Researcher: What is the starting design, and how does it sit on the target?

Modeller: It is a 63-residue minibinder against the acyl-CoA thioester hydrolase YbgC from Planctomycetota. All structures and binding effects here are computed, and none is measured.

Target: MLSEHTLQFRVEYFQTDGQRRVHHGNYIDFFERGRVEMLRAAGMNYKDLEAEGLMLVVTEMNVKYFAAAEFDDLLTQTTRTLEIRGVRIRHEYKIYRDETLLVSGESTIACVDQTGRPRRLPAFFRRTN

Starting design: GKRYTYEFLYRGVIITISIDDDGNIEVSFKFKSPSFFMTDEELVKLNYRFVFRSIKELEEEAR

Folding the sequences together gives this model.
Amino acid sequence: MLSEHTLQFRVEYFQTDGQRRVHHGNYIDFFERGRVEMLRAAGMNYKDLEAEGLMLVVTEMNVKYFAAAEFDDLLTQTTRTLEIRGVRIRHEYKIYRDETLLVSGESTIACVDQTGRPRRLPAFFRRTN
Amino acid sequence: GKRYTYEFLYRGVIITISIDDDGNIEVSFKFKSPSFFMTDEELVKLNYRFVFRSIKELEEEAR
């Protein structure tokens, strides 16, 4: 399991409001992509979790907005694993335009089965690189 | 410094939205019990529903 992953992406127009700023909620989508891509880079496709009847859901999210991103900005996002315990993983997110921090976040996600029952994280998550 | 805060309770989620003197905005989604959770997509929808308008109001009050 990687401890940190970096993703670069361009802000698309559909992610913005009528004033070309990214909607506050869309940063949560960026965070999710960061988690998905970090898993992929570490050898776990999110689709493989689903094939095992597992899903990752959010139980806590905190987002701090310092400045807005705009259409066509090139953003750099870091996603870090802060803690893995039992059925839960905590992550940290930071989104930059160049060297300027625009948004940061922290989340707790949990592993559940298709009925919503908490399940232990697969052994993959407990390995270190 | 002054800090202005709105708090909402919706379907087991406590939503806290605040702004500080520098105009920095913090949004928190915390679940009342371990049996409540949401997908990221659902959380985005909550953000649109409760946070967008509240942020505009808070920014006006912080001026």
């Amino acid at each position: 399991m990687l401890s940190e992953h970096t993703l670069q992406f361009r802000v698309e127009y559909f992610q913005t409001d009528g004033q070309r700023r990214v909607h506050h909620g869309n940063y949560i989508d960026f965070f999710e992509r960061g988690r998905v891509e970090m898993l992929r880079a570490a050898g776990m496709n999110y689709k493989d979790l689903e094939a095992e009847g597992l899903m990752l859901v959010v139980t806590e999210m905190n987002v701090k907005y310092f400045a807005a991103a705009e259409f066509d900005d090139l953003l750099t996002q870091t996603t870090r694993t802060l803690e893995i315990r039992g059925v839960r993983i905590r992550h940290e997110y930071k989104i930059y335009r160049d060297e300027t921090l625009l948004v940061s976040g922290e989340s707790t996600i949990a592993c559940v089965d298709q009925t919503g029952r908490p399940r232990r994280l697969p052994a993959f998550f407990r390995r270190t690189n | 410094g002054k800090r202005y805060t709105y708090e909402f309770l919706y379907r087991g989620v406590i939503i806290t939205i605040s702004i500080d003197d520098d105009g920095n905005i913090e949004v928190s989604f915390k679940f009342k019990s371990p049996s409540f959770f949401m997908t990221d997509e659902e959380l985005v929808k909550l953000n649109y529903r409760f946070v967008f308008r509240s942020i505009k109001e808070l920014e006006e009050e912080a001026r």

The binder's third strand pairs with a target strand: Ile25, Val27 and Phe29 make backbone hydrogen bonds to target Tyr65, Val63 and Met61, respectively. In the following loop, binder Phe37 rests on target Val57, and the Met38 backbone bonds to target Val58. The binder's helix then lies across the target's helical stretch from His24 to Arg35.

Researcher: How does the mutant I17V+E41R compare with that?

Modeller: Predicted affinity rises. Binder position 17, in the second strand, has no steady target contact with either residue. In the helix, Glu41 has none either, but Arg41 forms a salt bridge with target Asp29. Replacing a negative charge with a positive one near that carboxylate probably helps, though neither mutation is tested alone. This mutant becomes the reference, the design to beat.

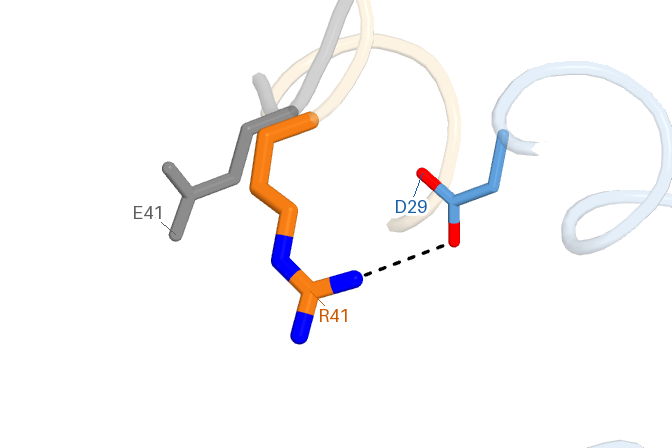
E41R beside target Asp29, with the old side chain gray, the new one orange and target residues blue. Dashes in these pictures mark polar contacts in a single prediction; the description keeps to bonds found in a majority of the models.

Researcher: What about N47D+V51R, both in the helix?

Modeller: The pair is predicted to weaken binding. Binder Asp47 gains a hydrogen bond to target His24 but loses the one Asn47 makes to target Tyr65. Binder Val51 lies against His24, which Arg51 only grazes. Lost packing, or the cost of partly burying a charge, may be responsible. The reference stands.

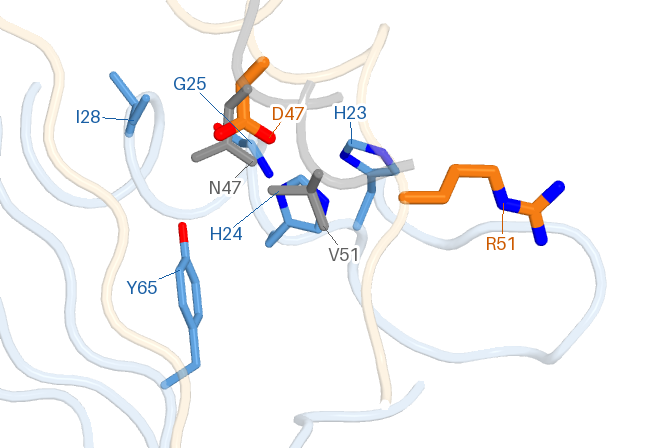
N47D+V51R with target His24, Gly25 and Tyr65.

Researcher: And V27L+K30I, in the third strand?

Modeller: Predicted affinity falls sharply, so both are dropped. Binder Leu27 keeps the backbone bond to target Val63 but loses valine's packing on target Tyr65, while Ile30 touches target Glu60 more than lysine does. Valine branches close to the backbone, which suits strands, and leucine may fit less well here.

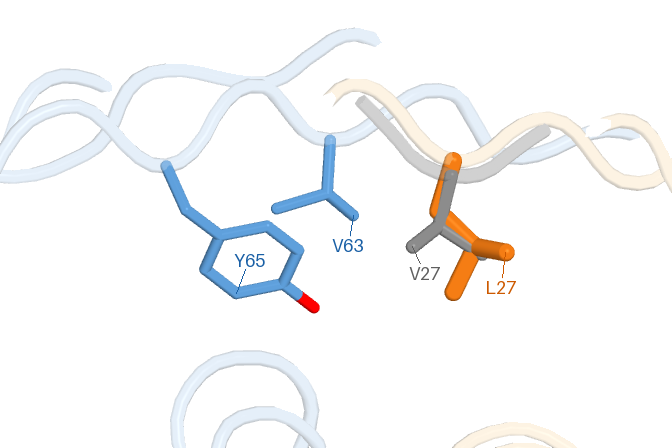
V27L with target Val63 and Tyr65.

Researcher: What happens with N24A+V27Q?

Modeller: The modelled interaction gets weaker, and the reference stays. Binder position 24 barely reaches the target either way. Binder Gln27 keeps the backbone bond and the packing on target Tyr65, and even adds a hydrogen bond to that tyrosine. The contacts don't explain the decline, though stripping water from a polar amide may cost more than the bond repays.

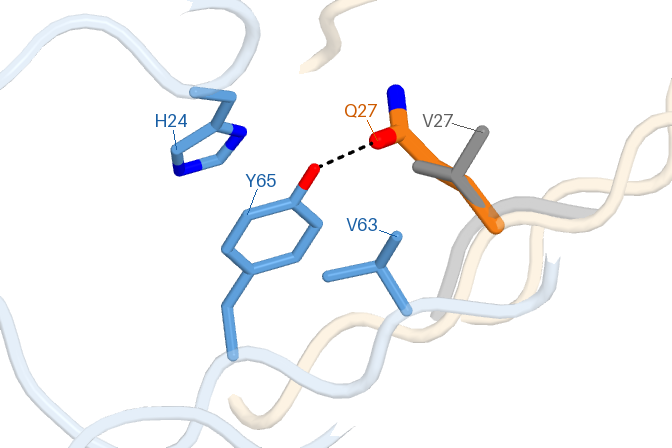
V27Q with target His24, Val63 and Tyr65.

Researcher: How does F29V+M38W fare?

Modeller: It is predicted to weaken binding and is set aside. Binder Val29 still pairs with the backbone of target Met61 but loses the packing that the larger phenylalanine provides. In the loop, binder Trp38 loses the backbone bond to target Val58 and only brushes that region. Either loss could matter.

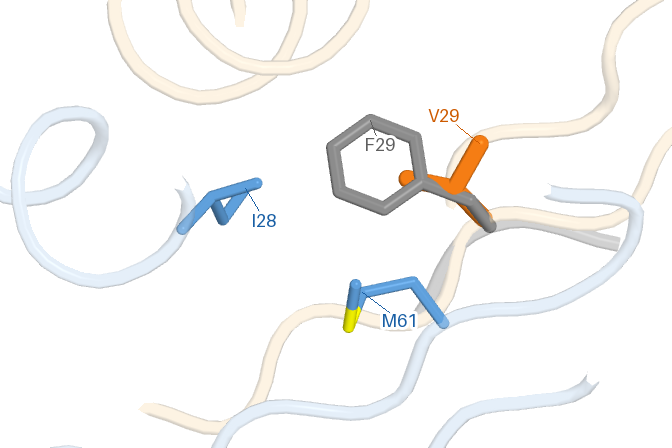
F29V with target Ile28 and Met61.

Researcher: What does G23L+V27A do?

Modeller: Predicted affinity falls, leaving the reference unchanged. Binder position 23 has no steady target contact before or after. Binder Ala27 holds the backbone bond to target Val63 but seems too short to pack on Tyr65. Replacing glycine could also strain the binder's own fold.

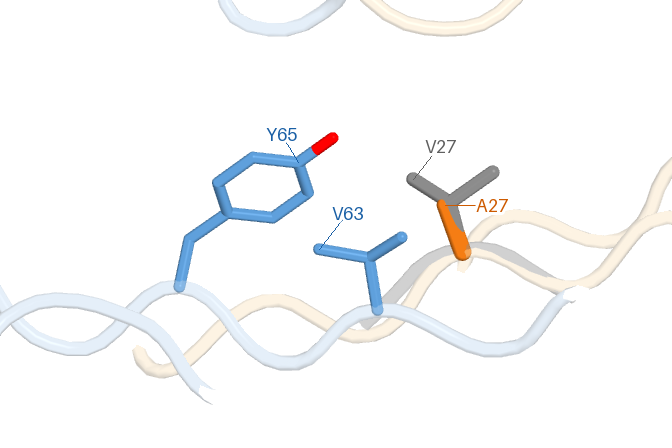
V27A with target Val63 and Tyr65.

Researcher: And F37H on its own, in the loop?

Modeller: Predicted affinity stays about level. Binder His37 still rests on target Val57 but gives up phenylalanine's contact with target Gly116. A smaller, more polar ring apparently serves about as well. The reference keeps phenylalanine.

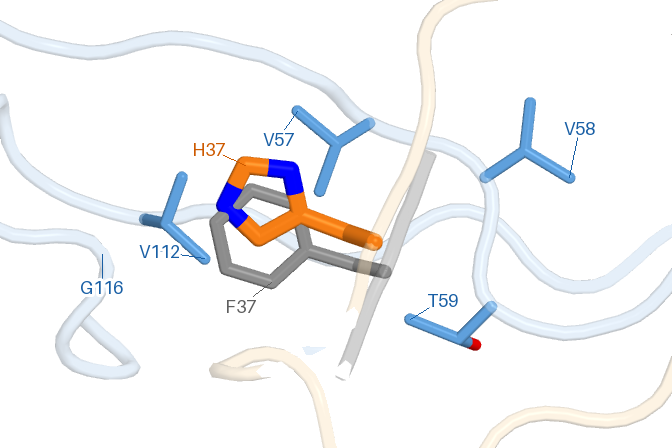
F37H with target Val57, Val112 and Gly116.

Researcher: What about M38R next door?

Modeller: This mutation is predicted to weaken binding, so methionine stays. The backbone bond from binder residue 38 to target Val58 survives, and the contacts offer no explanation. Methionine may support the loop's shape in a way that arginine cannot.

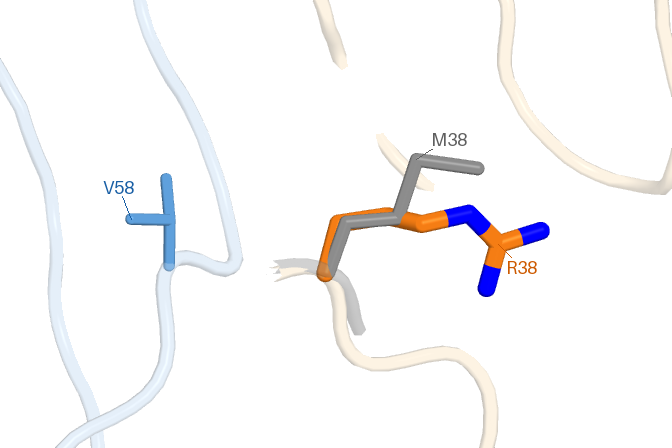
M38R with target Val58.

Researcher: Where does V27G+V44N come out?

Modeller: Predicted affinity falls steeply, and the mutant is discarded. No reliable pose emerges, so its contacts are unknown. In the reference, binder Val27 lies against target Tyr65, and binder Val44, in the helix, against target Gly25 and Ile28. Glycine may loosen the pairing strand, but Asn44 could contribute too.

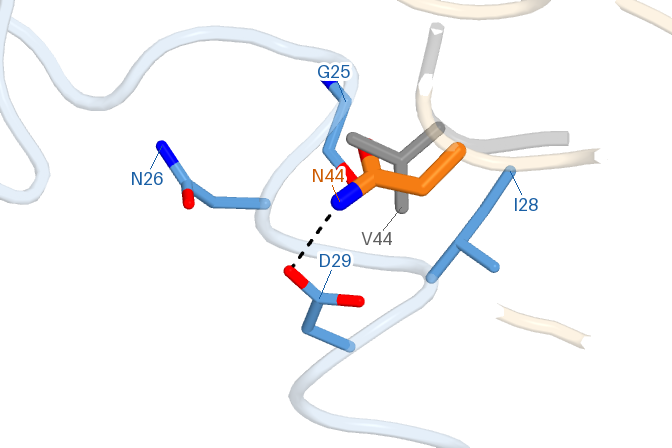
V44N with target Gly25, Ile28 and Asp29.

Researcher: How about G23A+I25L?

Modeller: The modelled interaction is essentially unchanged, and neither mutation is kept. Binder Ala23 makes no steady target contact. Binder Leu25 does what isoleucine does, packing on target His24 and Tyr65 and bonding to the Tyr65 backbone. This strand position seems to accept either hydrophobic shape.

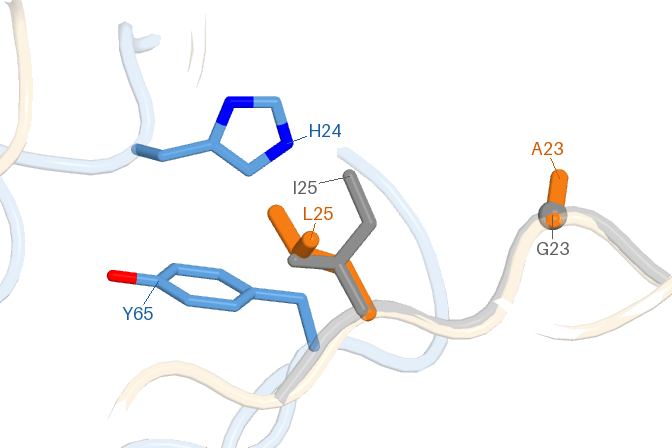
I25L+G23A with target His24 and Tyr65.

Researcher: What does Y48N do in the helix?

Modeller: It is predicted to strengthen binding. Binder Tyr48 rests on target His23, and Asn48 keeps that contact while adding a hydrogen bond to the backbone of target Gly25. Backbone groups near the start of a helix often lack partners, and a short amide seems well suited to supply one. This mutant is the new reference.

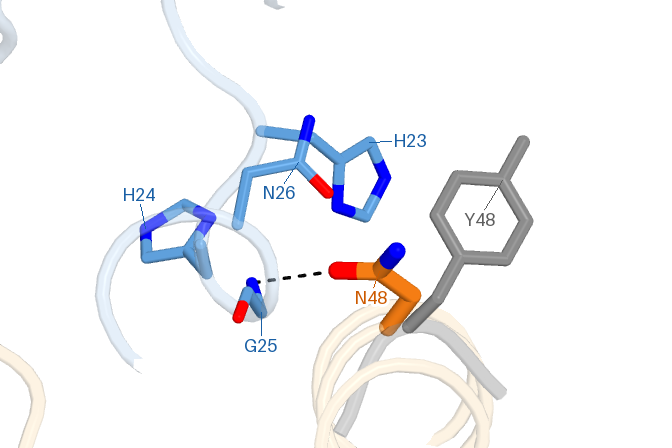
Y48N with target His23, His24, Gly25 and Asn26.

Researcher: And V44S+N47T on top of that?

Modeller: The modelled interaction gets stronger. Binder Ser44 gives up valine's packing on target Ile28 but hydrogen-bonds to target Asp29 and the Gly25 backbone. Binder Thr47 packs on target His24 and Gly25, losing asparagine's bonds to Gly25 and Tyr65 and its contact with Ile28. Small side chains may let the helix nestle against the target, though the credit can't be divided. The Tyr65 bond, also lost with Asp47, looks dispensable. Both mutations join the reference.

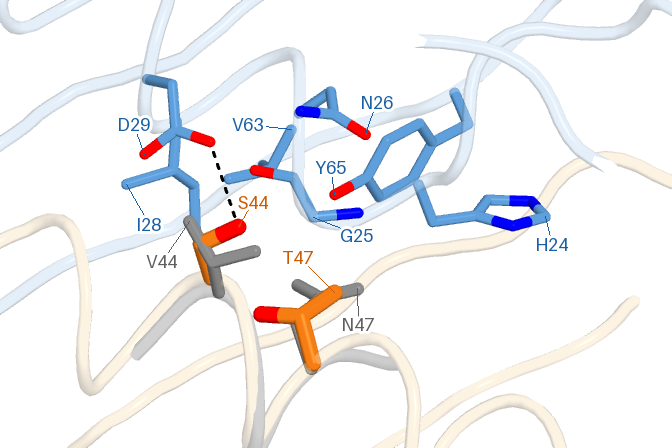
V44S+N47T with target His24, Gly25, Ile28, Asp29 and Tyr65.

Researcher: How does F37H behave in this background?

Modeller: Predicted affinity again holds roughly steady. Binder His37 keeps target Val57 and loses Gly116, suggesting that the Gly116 contact adds little. Phenylalanine remains.

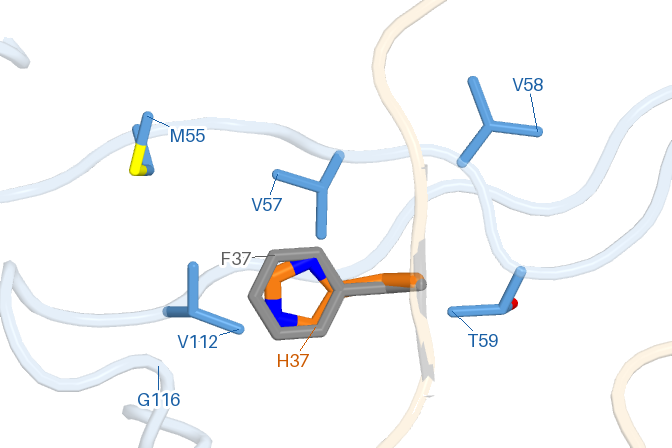
F37H with target Val57, Val112 and Gly116.

Researcher: What about F29S+F52P?

Modeller: The pair is predicted to weaken binding greatly and is not kept. Binder Ser29 retains the backbone bond to target Met61 but loses the packing, as valine does. Binder Phe52 has no steady target contact, and Pro52 just skims target His24, but proline tends to disrupt helices. That would fit the losses along the binder's helix: Leu43 leaves target Val58, Ser44 stops packing on Gly25, and Asn48 loses a bond to the His24 backbone.

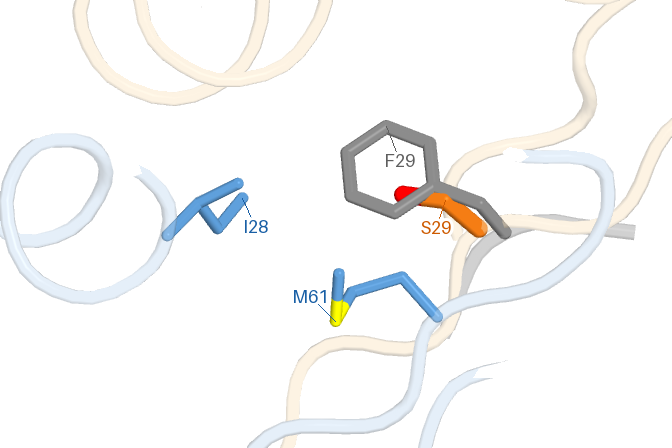
F29S with target Ile28 and Met61.

Researcher: And E26V+V27F?

Modeller: The modelled interaction gets much weaker, so the reference holds. Binder Val26 still touches target Lys64 but loses glutamate's hydrogen bond and packing with target Asn62. Binder Phe27 keeps its backbone bond yet no longer packs on target Tyr65, perhaps because the ring is too bulky to fit. A new salt bridge from binder Asp20 to Lys64 does not appear to compensate.

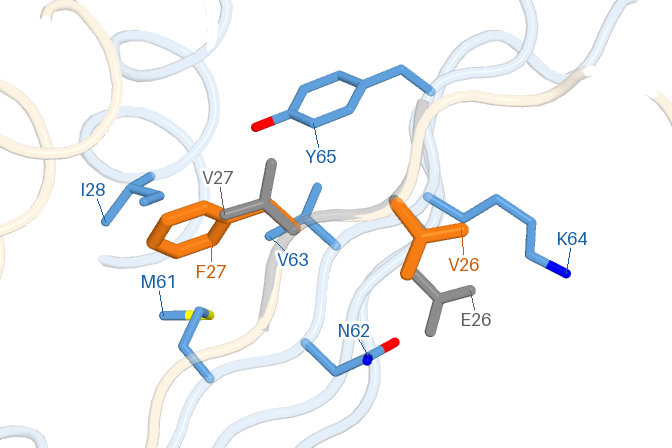
E26V+V27F with target Asn62, Val63, Lys64 and Tyr65.

Researcher: What happens with M38Y+S44Y?

Modeller: Predicted affinity falls a long way, and both mutations are dropped. Binder Tyr38 keeps the backbone bond to target Val58. Binder Tyr44 lies on target Gly25 and Asn26 but loses serine's hydrogen bonds to Gly25 and Asp29. Its ring may crowd the helix, although replacing Met38 could share the blame.

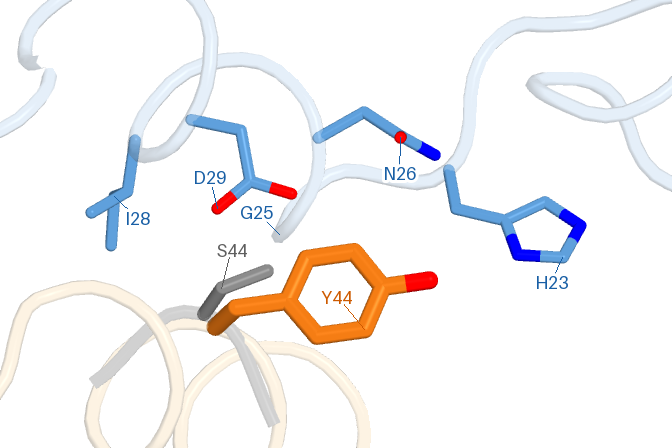
S44Y with target Gly25, Asn26 and Asp29.

Researcher: Which design is best overall?

Modeller: The one carrying I17V+E41R+V44S+N47T+Y48N. Its predicted affinity is far above that of the start, and its interface is modelled with confidence.

Final design: GKRYTYEFLYRGVIITVSIDDDGNIEVSFKFKSPSFFMTDRELSKLTNRFVFRSIKELEEEAR

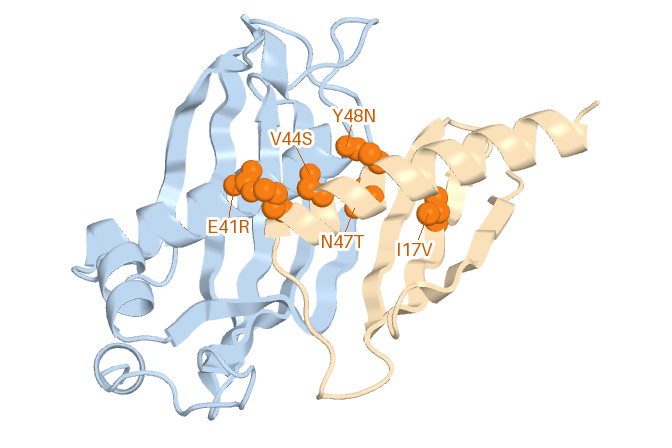
The final complex, with the target pale blue, the binder pale orange and side chains that differ from the start as orange spheres.

Researcher: So what does this target want from a binder?

Modeller: The predictions favor a strand paired along target Met61 to Tyr65, with isoleucine or leucine at binder position 25, glutamate at 26, compact valine at 27 and a large hydrophobic ring at 29. Every mutant that replaces Val27 has weaker predicted binding, though each carries a second mutation, as do those at 26 and 29. In the loop, they favor methionine at 38 and accept phenylalanine or histidine at 37.

On the binder's helix, Asp40 pairs with target Arg35 and Leu43 packs on target Ile28, Val58 and Met61, though neither is varied. Facing target His24, Gly25 and Asp29, the predictions favor small polar residues: Ser44, Thr47 and Asn48, with Val51 alongside. Arg41 belongs to a favorable pair, but its salt bridge is not a steady contact in the final model. With the caution that paired mutations share the blame, the predictions argue against bulk at 44, charges at 38, 47 and 51, glycine in the pairing strand and proline in the helix.